# Nanobody design against a MIP18 family-like protein

The target is a MIP18 family-like domain-containing protein from Alphaproteobacteria.

Target sequence: MTEQSTRDVIDLSTPADAPATAPARPADGTGAIPADELARITDAVVEALKSVYDPEIPVDIYELGLIYKVDLEDDRTLKVQMSLTAPGCPVAGEMPGWVQEAVEKVDGVEKALVDLTFEPPWTPDRMSDEARLALNMF

Starting nanobody, numbered sequentially along the chain: QVQLQESGGGLVQPGGSLRLSCAASGFISSRNGMRWYRQAPGEEREFVAFILPALDIINYADSVKGRFTISRDNGKNTLYLQMNSLKPEDTAVYFCVATLGPNRDSWGQGTQVTVSS

Computed backbone of the complex, before any changes:
Amino acid sequence: MTEQSTRDVIDLSTPADAPATAPARPADGTGAIPADELARITDAVVEALKSVYDPEIPVDIYELGLIYKVDLEDDRTLKVQMSLTAPGCPVAGEMPGWVQEAVEKVDGVEKALVDLTFEPPWTPDRMSDEARLALNMF
Amino acid sequence: QVQLQESGGGLVQPGGSLRLSCAASGFISSRNGMRWYRQAPGEEREFVAFILPALDIINYADSVKGRFTISRDNGKNTLYLQMNSLKPEDTAVYFCVATLGPNRDSWGQGTQVTVSS
Repeated sequence: MTEQSTRDVIDLSTPADAPATAPARPADGTGAIPADELARITDAVVEALKSVYDPEIPVDIYELGLIYKVDLEDDRTLKVQMSLTAPGCPVAGEMPGWVQEAVEKVDGVEKALVDLTFEPPWTPDRMSDEARLALNMF
Repeated sequence: QVQLQESGGGLVQPGGSLRLSCAASGFISSRNGMRWYRQAPGEEREFVAFILPALDIINYADSVKGRFTISRDNGKNTLYLQMNSLKPEDTAVYFCVATLGPNRDSWGQGTQVTVSS
């Protein structure tokens, strides 16, 4: 009998410059999303987030840096961690619902859970260069 | 317009290592996803790895996980692929790809990697 290790085991030889990834469970029997599909879904989610605009600043929330974390679970639940430019704005409080609606339209996402956080608080330093360009063009 | 140029390919023995680089001319931010694809003769393009630094996302194809490492130097606008424990099936042209917006992918011309048995 020939035994071949086909299990994906976490190896500590990964270069230190790589961002940390969540530990993978070896062969637990759950249906992991293929990596190329995960990359496609990630790009599609980014595009969906770019369709959502801050009500005060005419820039999309992704380029503003309001999206802190995106996590797609094996059951295709998308978890989004986000913030707001001002924590006390009642109108901006509807934005998590707009995000959920936008990302749930992405093929491969079954549902979205949006978590609003102010740790760390958002600052203008989180804006992209594209956002700065948009704010300077009138 | 962003242009991508891969380098670091070559001929290597099985079990060897190579480091591919992808230099971008023009602006690419940490909010742009970047990928490596590869294509062997007569085969379809195959996903290798993806990185999106702004969201701390890195993904690998199962065939390369544990052997390949994608990384990015944001200050130099350069994408890397460290390839260890190379196998003959890794023989392919490797392409760097950056996603700049909806339907706006930029592709490099590719660099040949040959793992001779």

All structures and effects on binding described here were computed, not measured.

## CDR2 and the target helix around A39

With F27M and F50I in trial 1, predicted binding weakened sharply. In the starting design, binder F27 in CDR1 had rested against target D129, and F50 in CDR2 had covered A39 and T42 on a target helix. The variant could not be placed reliably. Small helix side chains leave room for a broad ring, which isoleucine may have replaced poorly, but either mutation could have been responsible.

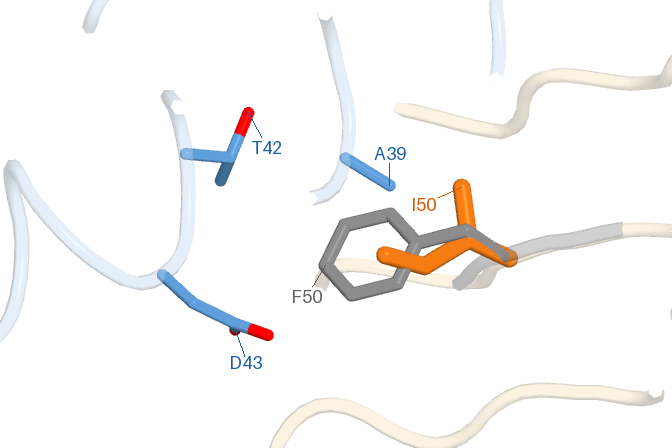
F50I near target A39, T42 and D43, with the variant laid onto the earlier pose, the old side chain gray, the new one orange and target residues blue. In every panel, a dashed line is a polar contact in that particular model; the discussion ignores those that don't recur across predictions.

Under F27W, F50I and I57T in trial 2, modelled affinity moved far downward, again without a dependable binding mode. Binder I57 had only grazed target T42 and V70. Keeping a ring at position 27 did not rescue the design, which cast suspicion on the shared F50I without isolating it.

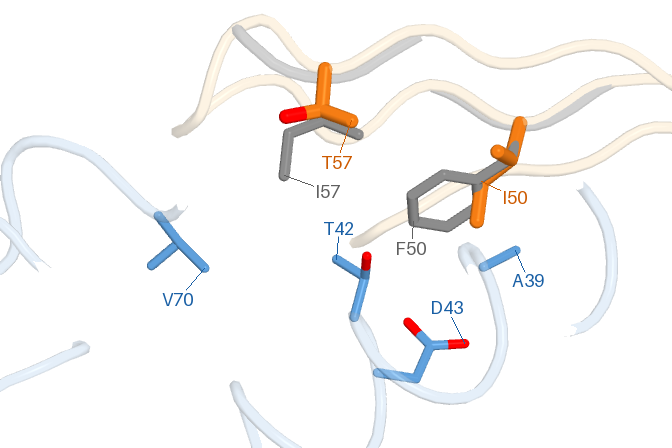
F50I and I57T overlaid on the earlier pose, near target A39, T42, D43 and V70.

## CDR1, CDR3 and the target's polar groups

In trial 3, R31N with I58V was predicted to be unfavorable for binding. Binder R31 in CDR1 had lain against target Y62 and S128, hydrogen bonding through its own backbone to Y62 and also reaching the backbones of Y62 and R126. Asparagine kept the packing and its own backbone bond to Y62, and added a hydrogen bond to E63, but lost the rest. Position 58 made no lasting contact either way, so the shorter reach at 31 was the likelier cause.

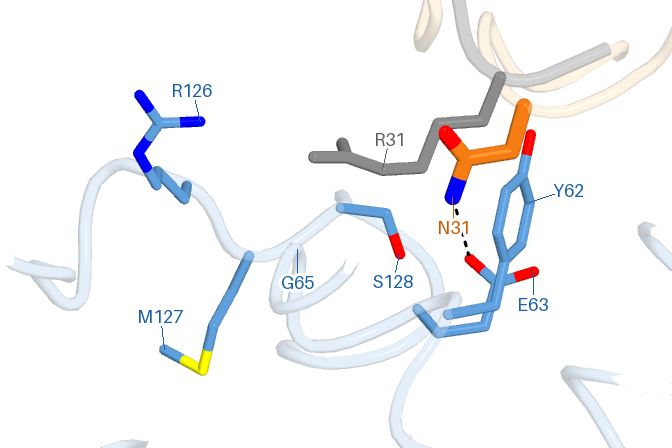
R31N among target Y62, E63, R126 and S128.

With the starting design as the baseline, S30D, T99R and N103G in trial 4 greatly raised predicted affinity. Binder T99 in CDR3 had simply packed against target D43. Arginine added a salt bridge to this carboxylate, which already paired with binder R35. The pose shifted, and binder R31 gained a hydrogen bond to the backbone of target E63.

Positions 30 and 103 had no stable contact before or after. The new charge pair was the most direct explanation, although the other mutations may have altered loop shape. All three were carried forward in the best design so far.

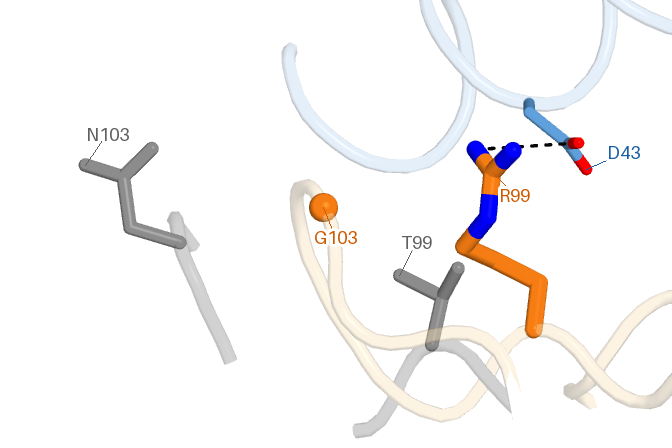
T99R and N103G, shown with target D43.

Once L100E, G101S and P102R were introduced in trial 5, binding was expected to stay about level with the best design so far. Binder P102 had packed against target E47, whereas arginine found no lasting partner. Position 101 traded a light touch on E47 for light touches on target K50 and E130, and position 100 remained unengaged. In the shifted pose, binder N32 hydrogen bonded to target K50, perhaps offsetting the loss. The mutations were not kept.

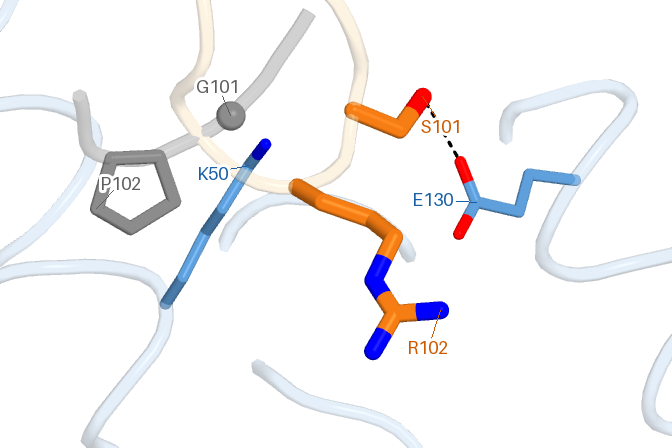
G101S and P102R with target K50 and E130, the old binder laid onto the new pose.

## Binder positions 50 and 59 along the helix

With F27P and F50S in trial 6, computed binding weakened greatly. Serine lost the packing that binder F50 had made on target A39 and T42, while proline gave up only a faint contact with target D129. The binder shifted and its A54 settled against target Y62, evidently without making up the difference. A small polar group probably left the helix uncovered, though proline could also have distorted CDR1.

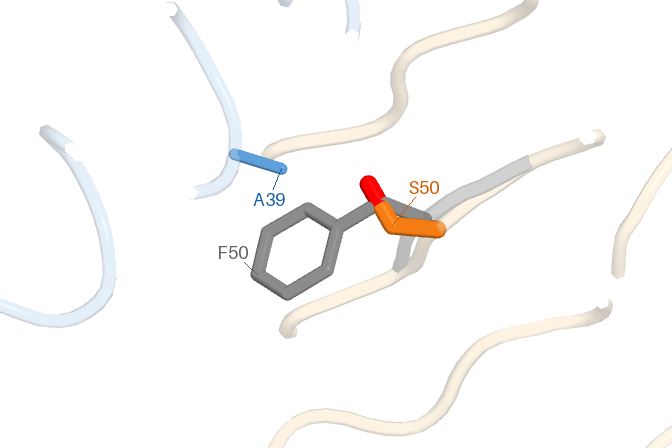
F50S near target A39, with the old binder laid onto the new pose.

Under M34Q and N59F in trial 7, predicted affinity moved upward. Binder N59 in CDR2 had by then only skimmed target A35, L38 and A39. In an adjusted pose, phenylalanine packed against L38 and A39, plausibly burying nonpolar surface that a short amide covered poorly. Position 34 had no steady contact as either residue, but an indirect contribution could not be excluded. This variant became the best design so far, and subsequent trials carried both mutations.

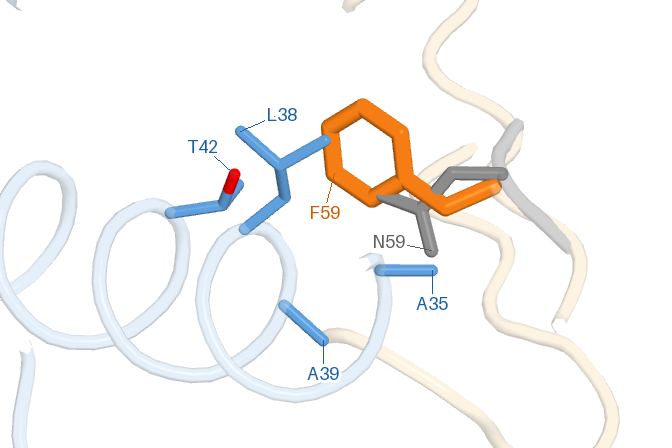
N59F beside target A35, L38, A39 and T42, with the old binder laid onto the new pose.

## The Y62 region and the CDR3 loop

In trial 8, the combination of R31V, A54T and P102N was modelled as unfavorable for binding. Valine retained none of binder R31's contacts with target Y62, E63, R126 and S128, consistent with a side chain too short to reach and unable to donate hydrogen bonds. T54 brushed target Y62 much as alanine had, N102 lost the packing on target E47, and the pose moved. Since trial 5 had tolerated losing the E47 contact, R31V was the stronger suspect.

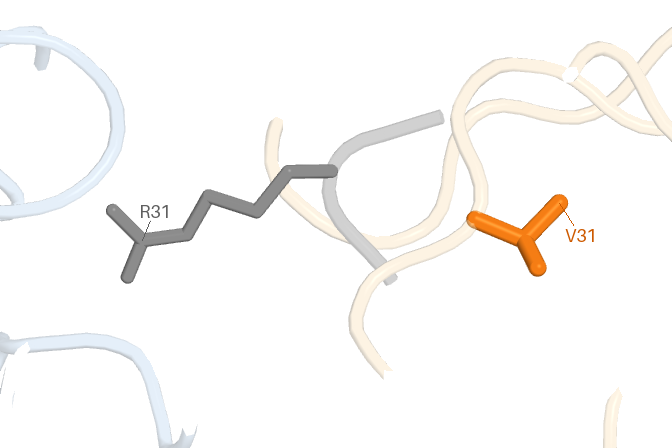
R31V with the old binder laid onto the new pose, where no target residue is close enough to be drawn.

Relative to the best design so far, I58T, R104G and D105L in trial 9 kept predicted affinity near baseline. None of the original residues had held a stable contact, and among the replacements only L105 brushed the target, at D43. The pose shifted and binder P102 left target E47, again suggesting that this contact was dispensable. The mutations were not adopted.

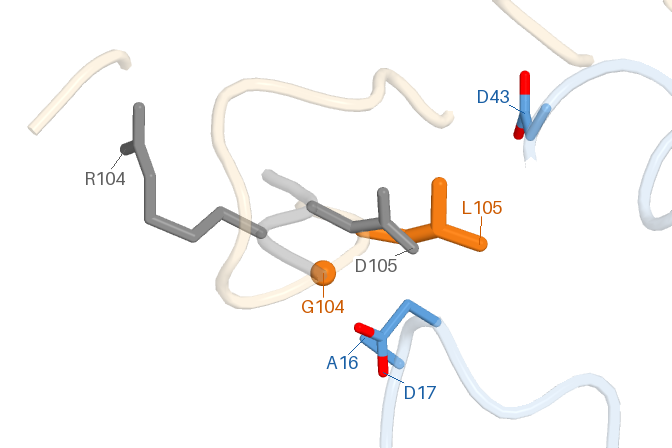
D105L and R104G, shown with target A16, D17 and D43.

## CDR2 side chains and their partners in CDR1 and CDR3

Once F27Y, L52R and F59W were made in trial 10, binding was expected to fall far below that of the best design so far. No trustworthy pose emerged. Binder F27 had lightly touched target E130, L52 had grazed target T42, V46 and Y62, and F59 had covered target L38 and A39. Arginine may have put a charge into largely nonpolar surroundings, or tryptophan may have been too bulky for the helix face.

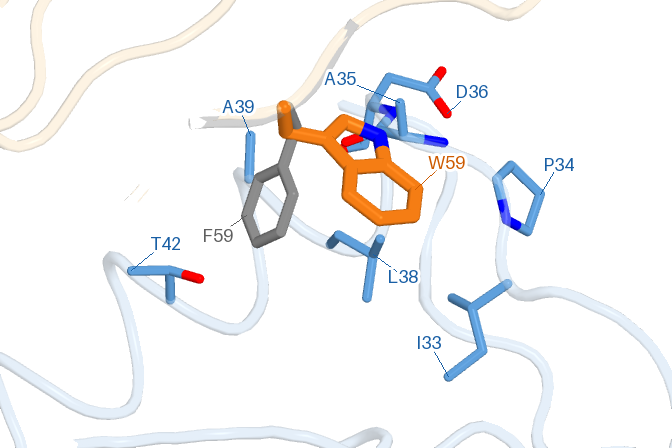
F59W overlaid on the earlier pose, near target A35, L38, A39 and T42.

With R31K, G33A and F59H in trial 11, modelled binding weakened substantially. Lysine preserved the bonds to target Y62 and packed on Y62, E63 and S128, but lost arginine's bonds to the backbones of E63 and R126. Binder H59 still packed on target L38 and A39, and A33, like glycine, just touched target D43. The pose shifted, bringing binder F27 against target D129.

So many contacts survived that they did not fully explain the size of the drop. Lysine's lack of a broad guanidinium group and histidine's greater polarity may both have mattered.

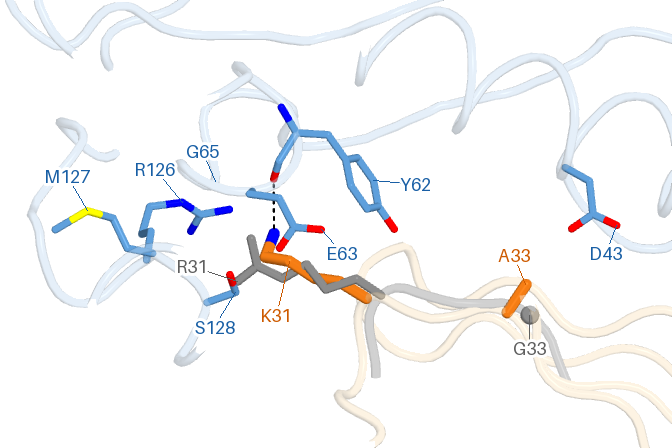
R31K and G33A with target D43, Y62, E63, R126 and S128.

Under F27H, F59R and R99Q in trial 12, computed affinity moved steeply downward, and the binder had no reliable placement. Neutral glutamine could not reproduce binder R99's salt bridge to target D43, and arginine replaced the ring that had covered target L38 and A39. Either seemed a likelier cause than changing binder F27, which had only a marginal contact with target E130.

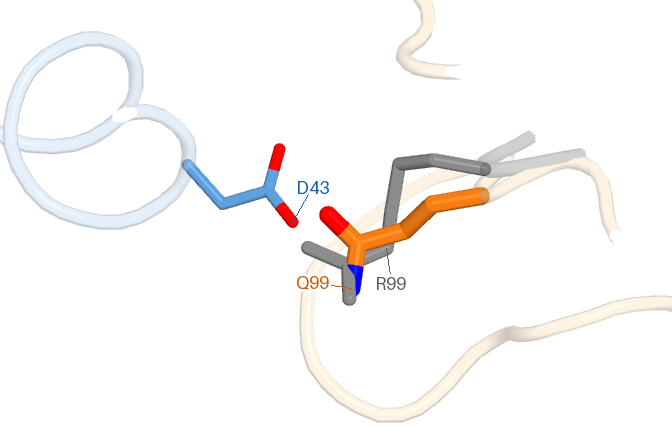
R99Q near target D43, with the variant laid onto the earlier pose.

In trial 13, L55R, F59W and P102A together were predicted to be strongly unfavorable for binding, leaving the pose uncertain. Binder L55 in CDR2 had nestled against target Y62, I67 and V70, a hydrophobic patch where a charge would probably be costly to bury. The mutations also enlarged the ring over target L38 and A39 and removed the proline beside target E47, so L55R could not be blamed alone.

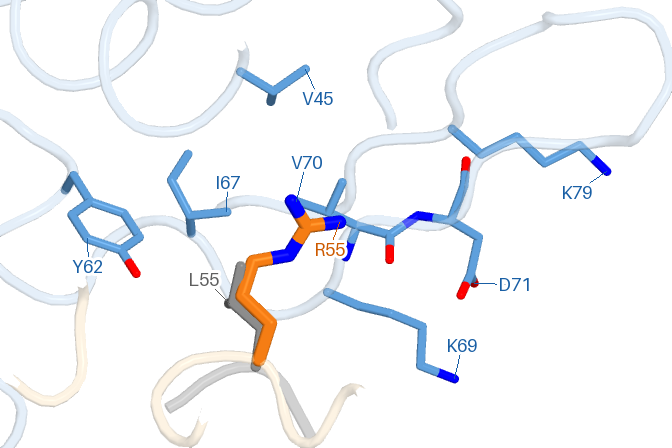
L55R overlaid on the earlier pose, near target Y62, I67, K69 and V70.

## The binder residues around target D43

With the best design so far as the baseline, G33P, F59N and R99T in trial 14 sharply lowered predicted affinity, and no convincing pose was found. The latter two restored starting residues in place of the ring on target L38 and A39 and the arginine paired with target D43. The starting design had docked with those residues, so proline may have added a problem of its own. It would constrain CDR1 where a flexible glycine had sat close to D43.

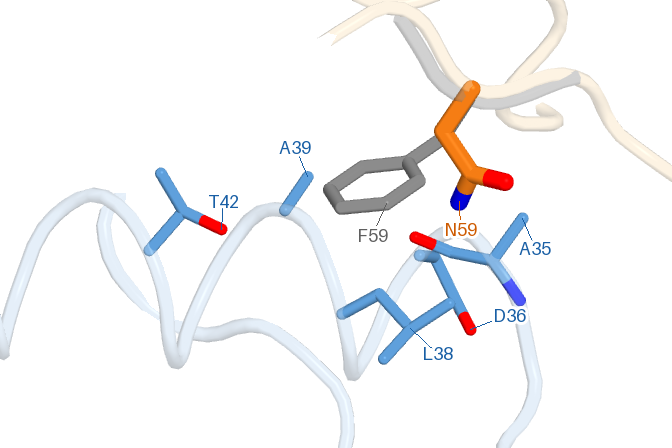
F59N overlaid on the earlier pose, near target A35, L38, A39 and T42.

Once R35N, A54L and R99N were combined in trial 15, binding was expected to decrease greatly from the best design so far. The complex could not be modelled with confidence. Binder R35 and R99 had both formed salt bridges with target D43, and short, neutral asparagines could supply neither the charge nor the reach. That loss was the simplest explanation, although leucine also added bulk where binder A54 had brushed target Y62.

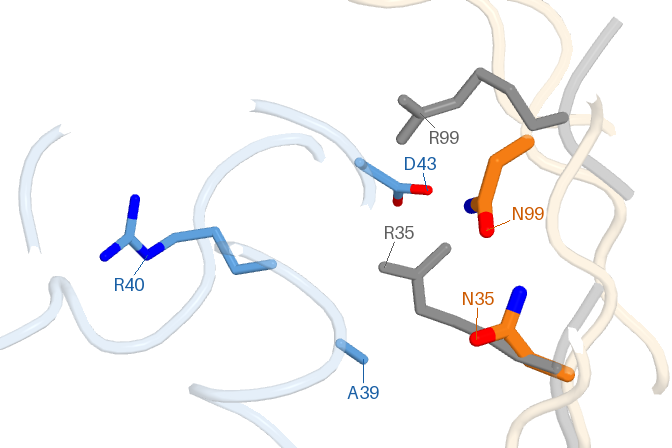
R99N and R35N near target A39, R40 and D43, with the variant laid onto the earlier pose.

## CDR1 and CDR2 between target D43 and Y62

With R31K and L52G in trial 16, predicted binding weakened severely and the binding mode became uncertain. Lysine again replaced the binder arginine that had bonded to the backbones of target Y62, E63 and R126. Glycine removed a side chain lying lightly against target T42, V46 and Y62. Lysine had allowed a pose in trial 11, so L52 may have filled space or supported CDR2 more than its faint contacts implied.

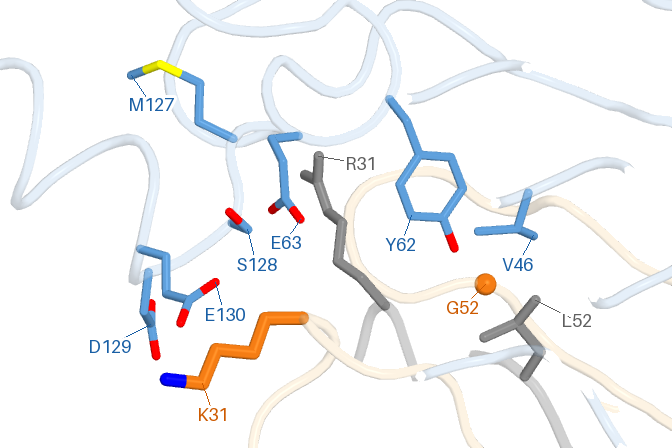
R31K and L52G with target V46, Y62, E63 and S128.

Under R31L and R35H in trial 17, modelled affinity moved downward. Binder L31 kept its own backbone bond to target Y62 and packed on Y62 and E63, but lost arginine's bonds to the target backbone and its packing on S128. Binder H35 offered target D43 a hydrogen bond in place of a salt bridge. As the pose shifted, binder F50 gained packing on D43 and binder L55 lost Y62. Both replacements appeared to be only partial substitutes for arginine.

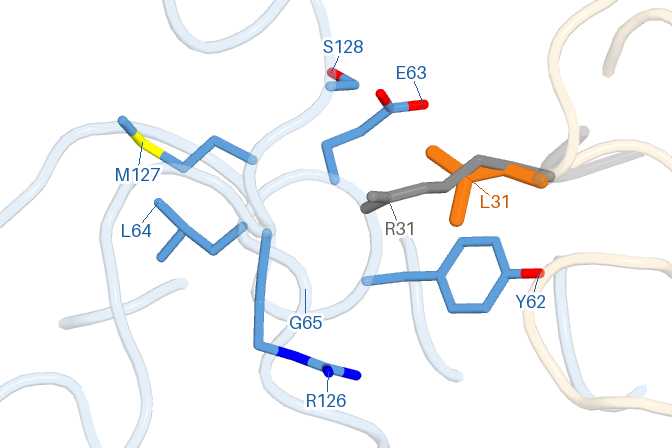
R31L among target Y62, E63, R126 and S128.

In trial 18, R35K, L55K and P102T were predicted to be highly unfavorable for binding, with no credible pose. Lysine at 35 conserved the charge that had paired with target D43, though not arginine's geometry, and threonine replaced the proline on target E47. Lysine at 55 put a charge where leucine had met target Y62, I67 and V70. The parallel with trial 13 suggested that this patch disfavored basic residues, though neither trial isolated that effect.

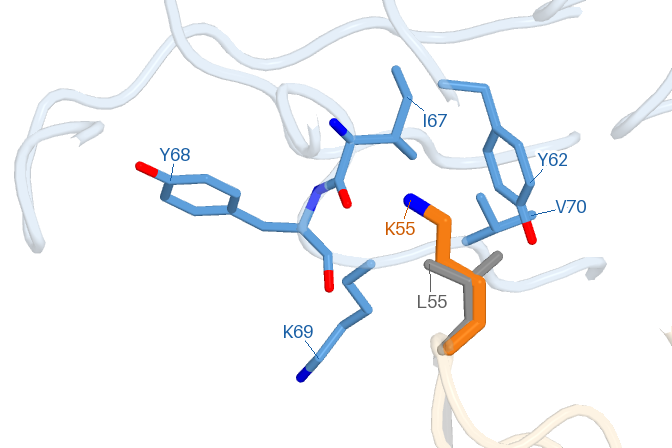
L55K overlaid on the earlier pose, near target Y62, I67, K69 and V70.

## What the target wants from a binder

The best design overall came from trial 7 and carried S30D, M34Q, N59F, T99R and N103G. Its predicted binding was far better than that of the start, and its interface was modelled with confidence.

Final sequence: QVQLQESGGGLVQPGGSLRLSCAASGFISDRNGQRWYRQAPGEEREFVAFILPALDIIFYADSVKGRFTISRDNGKNTLYLQMNSLKPEDTAVYFCVARLGPGRDSWGQGTQVTVSS

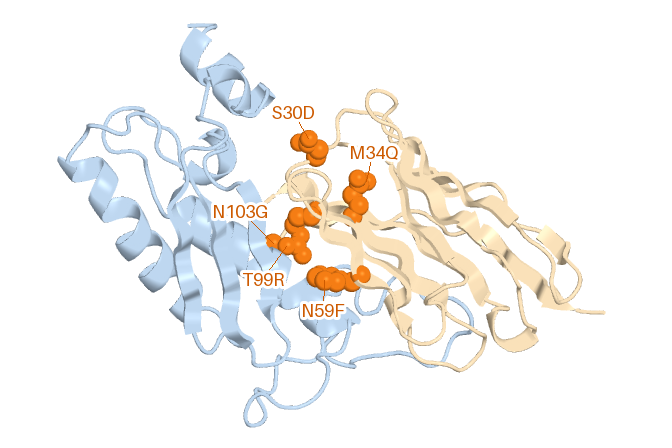
The final complex, with the target pale blue, the binder pale orange and side chains that differ from the start as orange spheres.

The predictions favored arginines at binder positions 35 and 99, both paired with target D43. They also favored arginine at 31, long enough to lie along target Y62 and S128 while bonding to the backbones of Y62, E63 and R126. Every variant that replaced one of these arginines fared worse, even with lysine, although other mutations always came along.

On the nonpolar surfaces, the models favored phenylalanine at binder 50 over target A39 and T42, phenylalanine at 59 over L38 and A39, and leucine at 55 against Y62, I67 and V70. Framework F47 covered target A35, D36 and A39 but was never varied. Binder P102's contact with target E47 appeared optional, and positions 58, 100 to 102, 104 and 105 tolerated the combinations in trials 5 and 9 without gain.

The predictions argued against charges at binder 52, 55 or 59, smaller side chains at 50 or 52, tryptophan or histidine at 59, and proline at 33. Variants that changed F27 also fared badly, but always altered a helix-facing phenylalanine too. These cautions all came from combined mutations, so they were firmer for the combinations than for any single residue.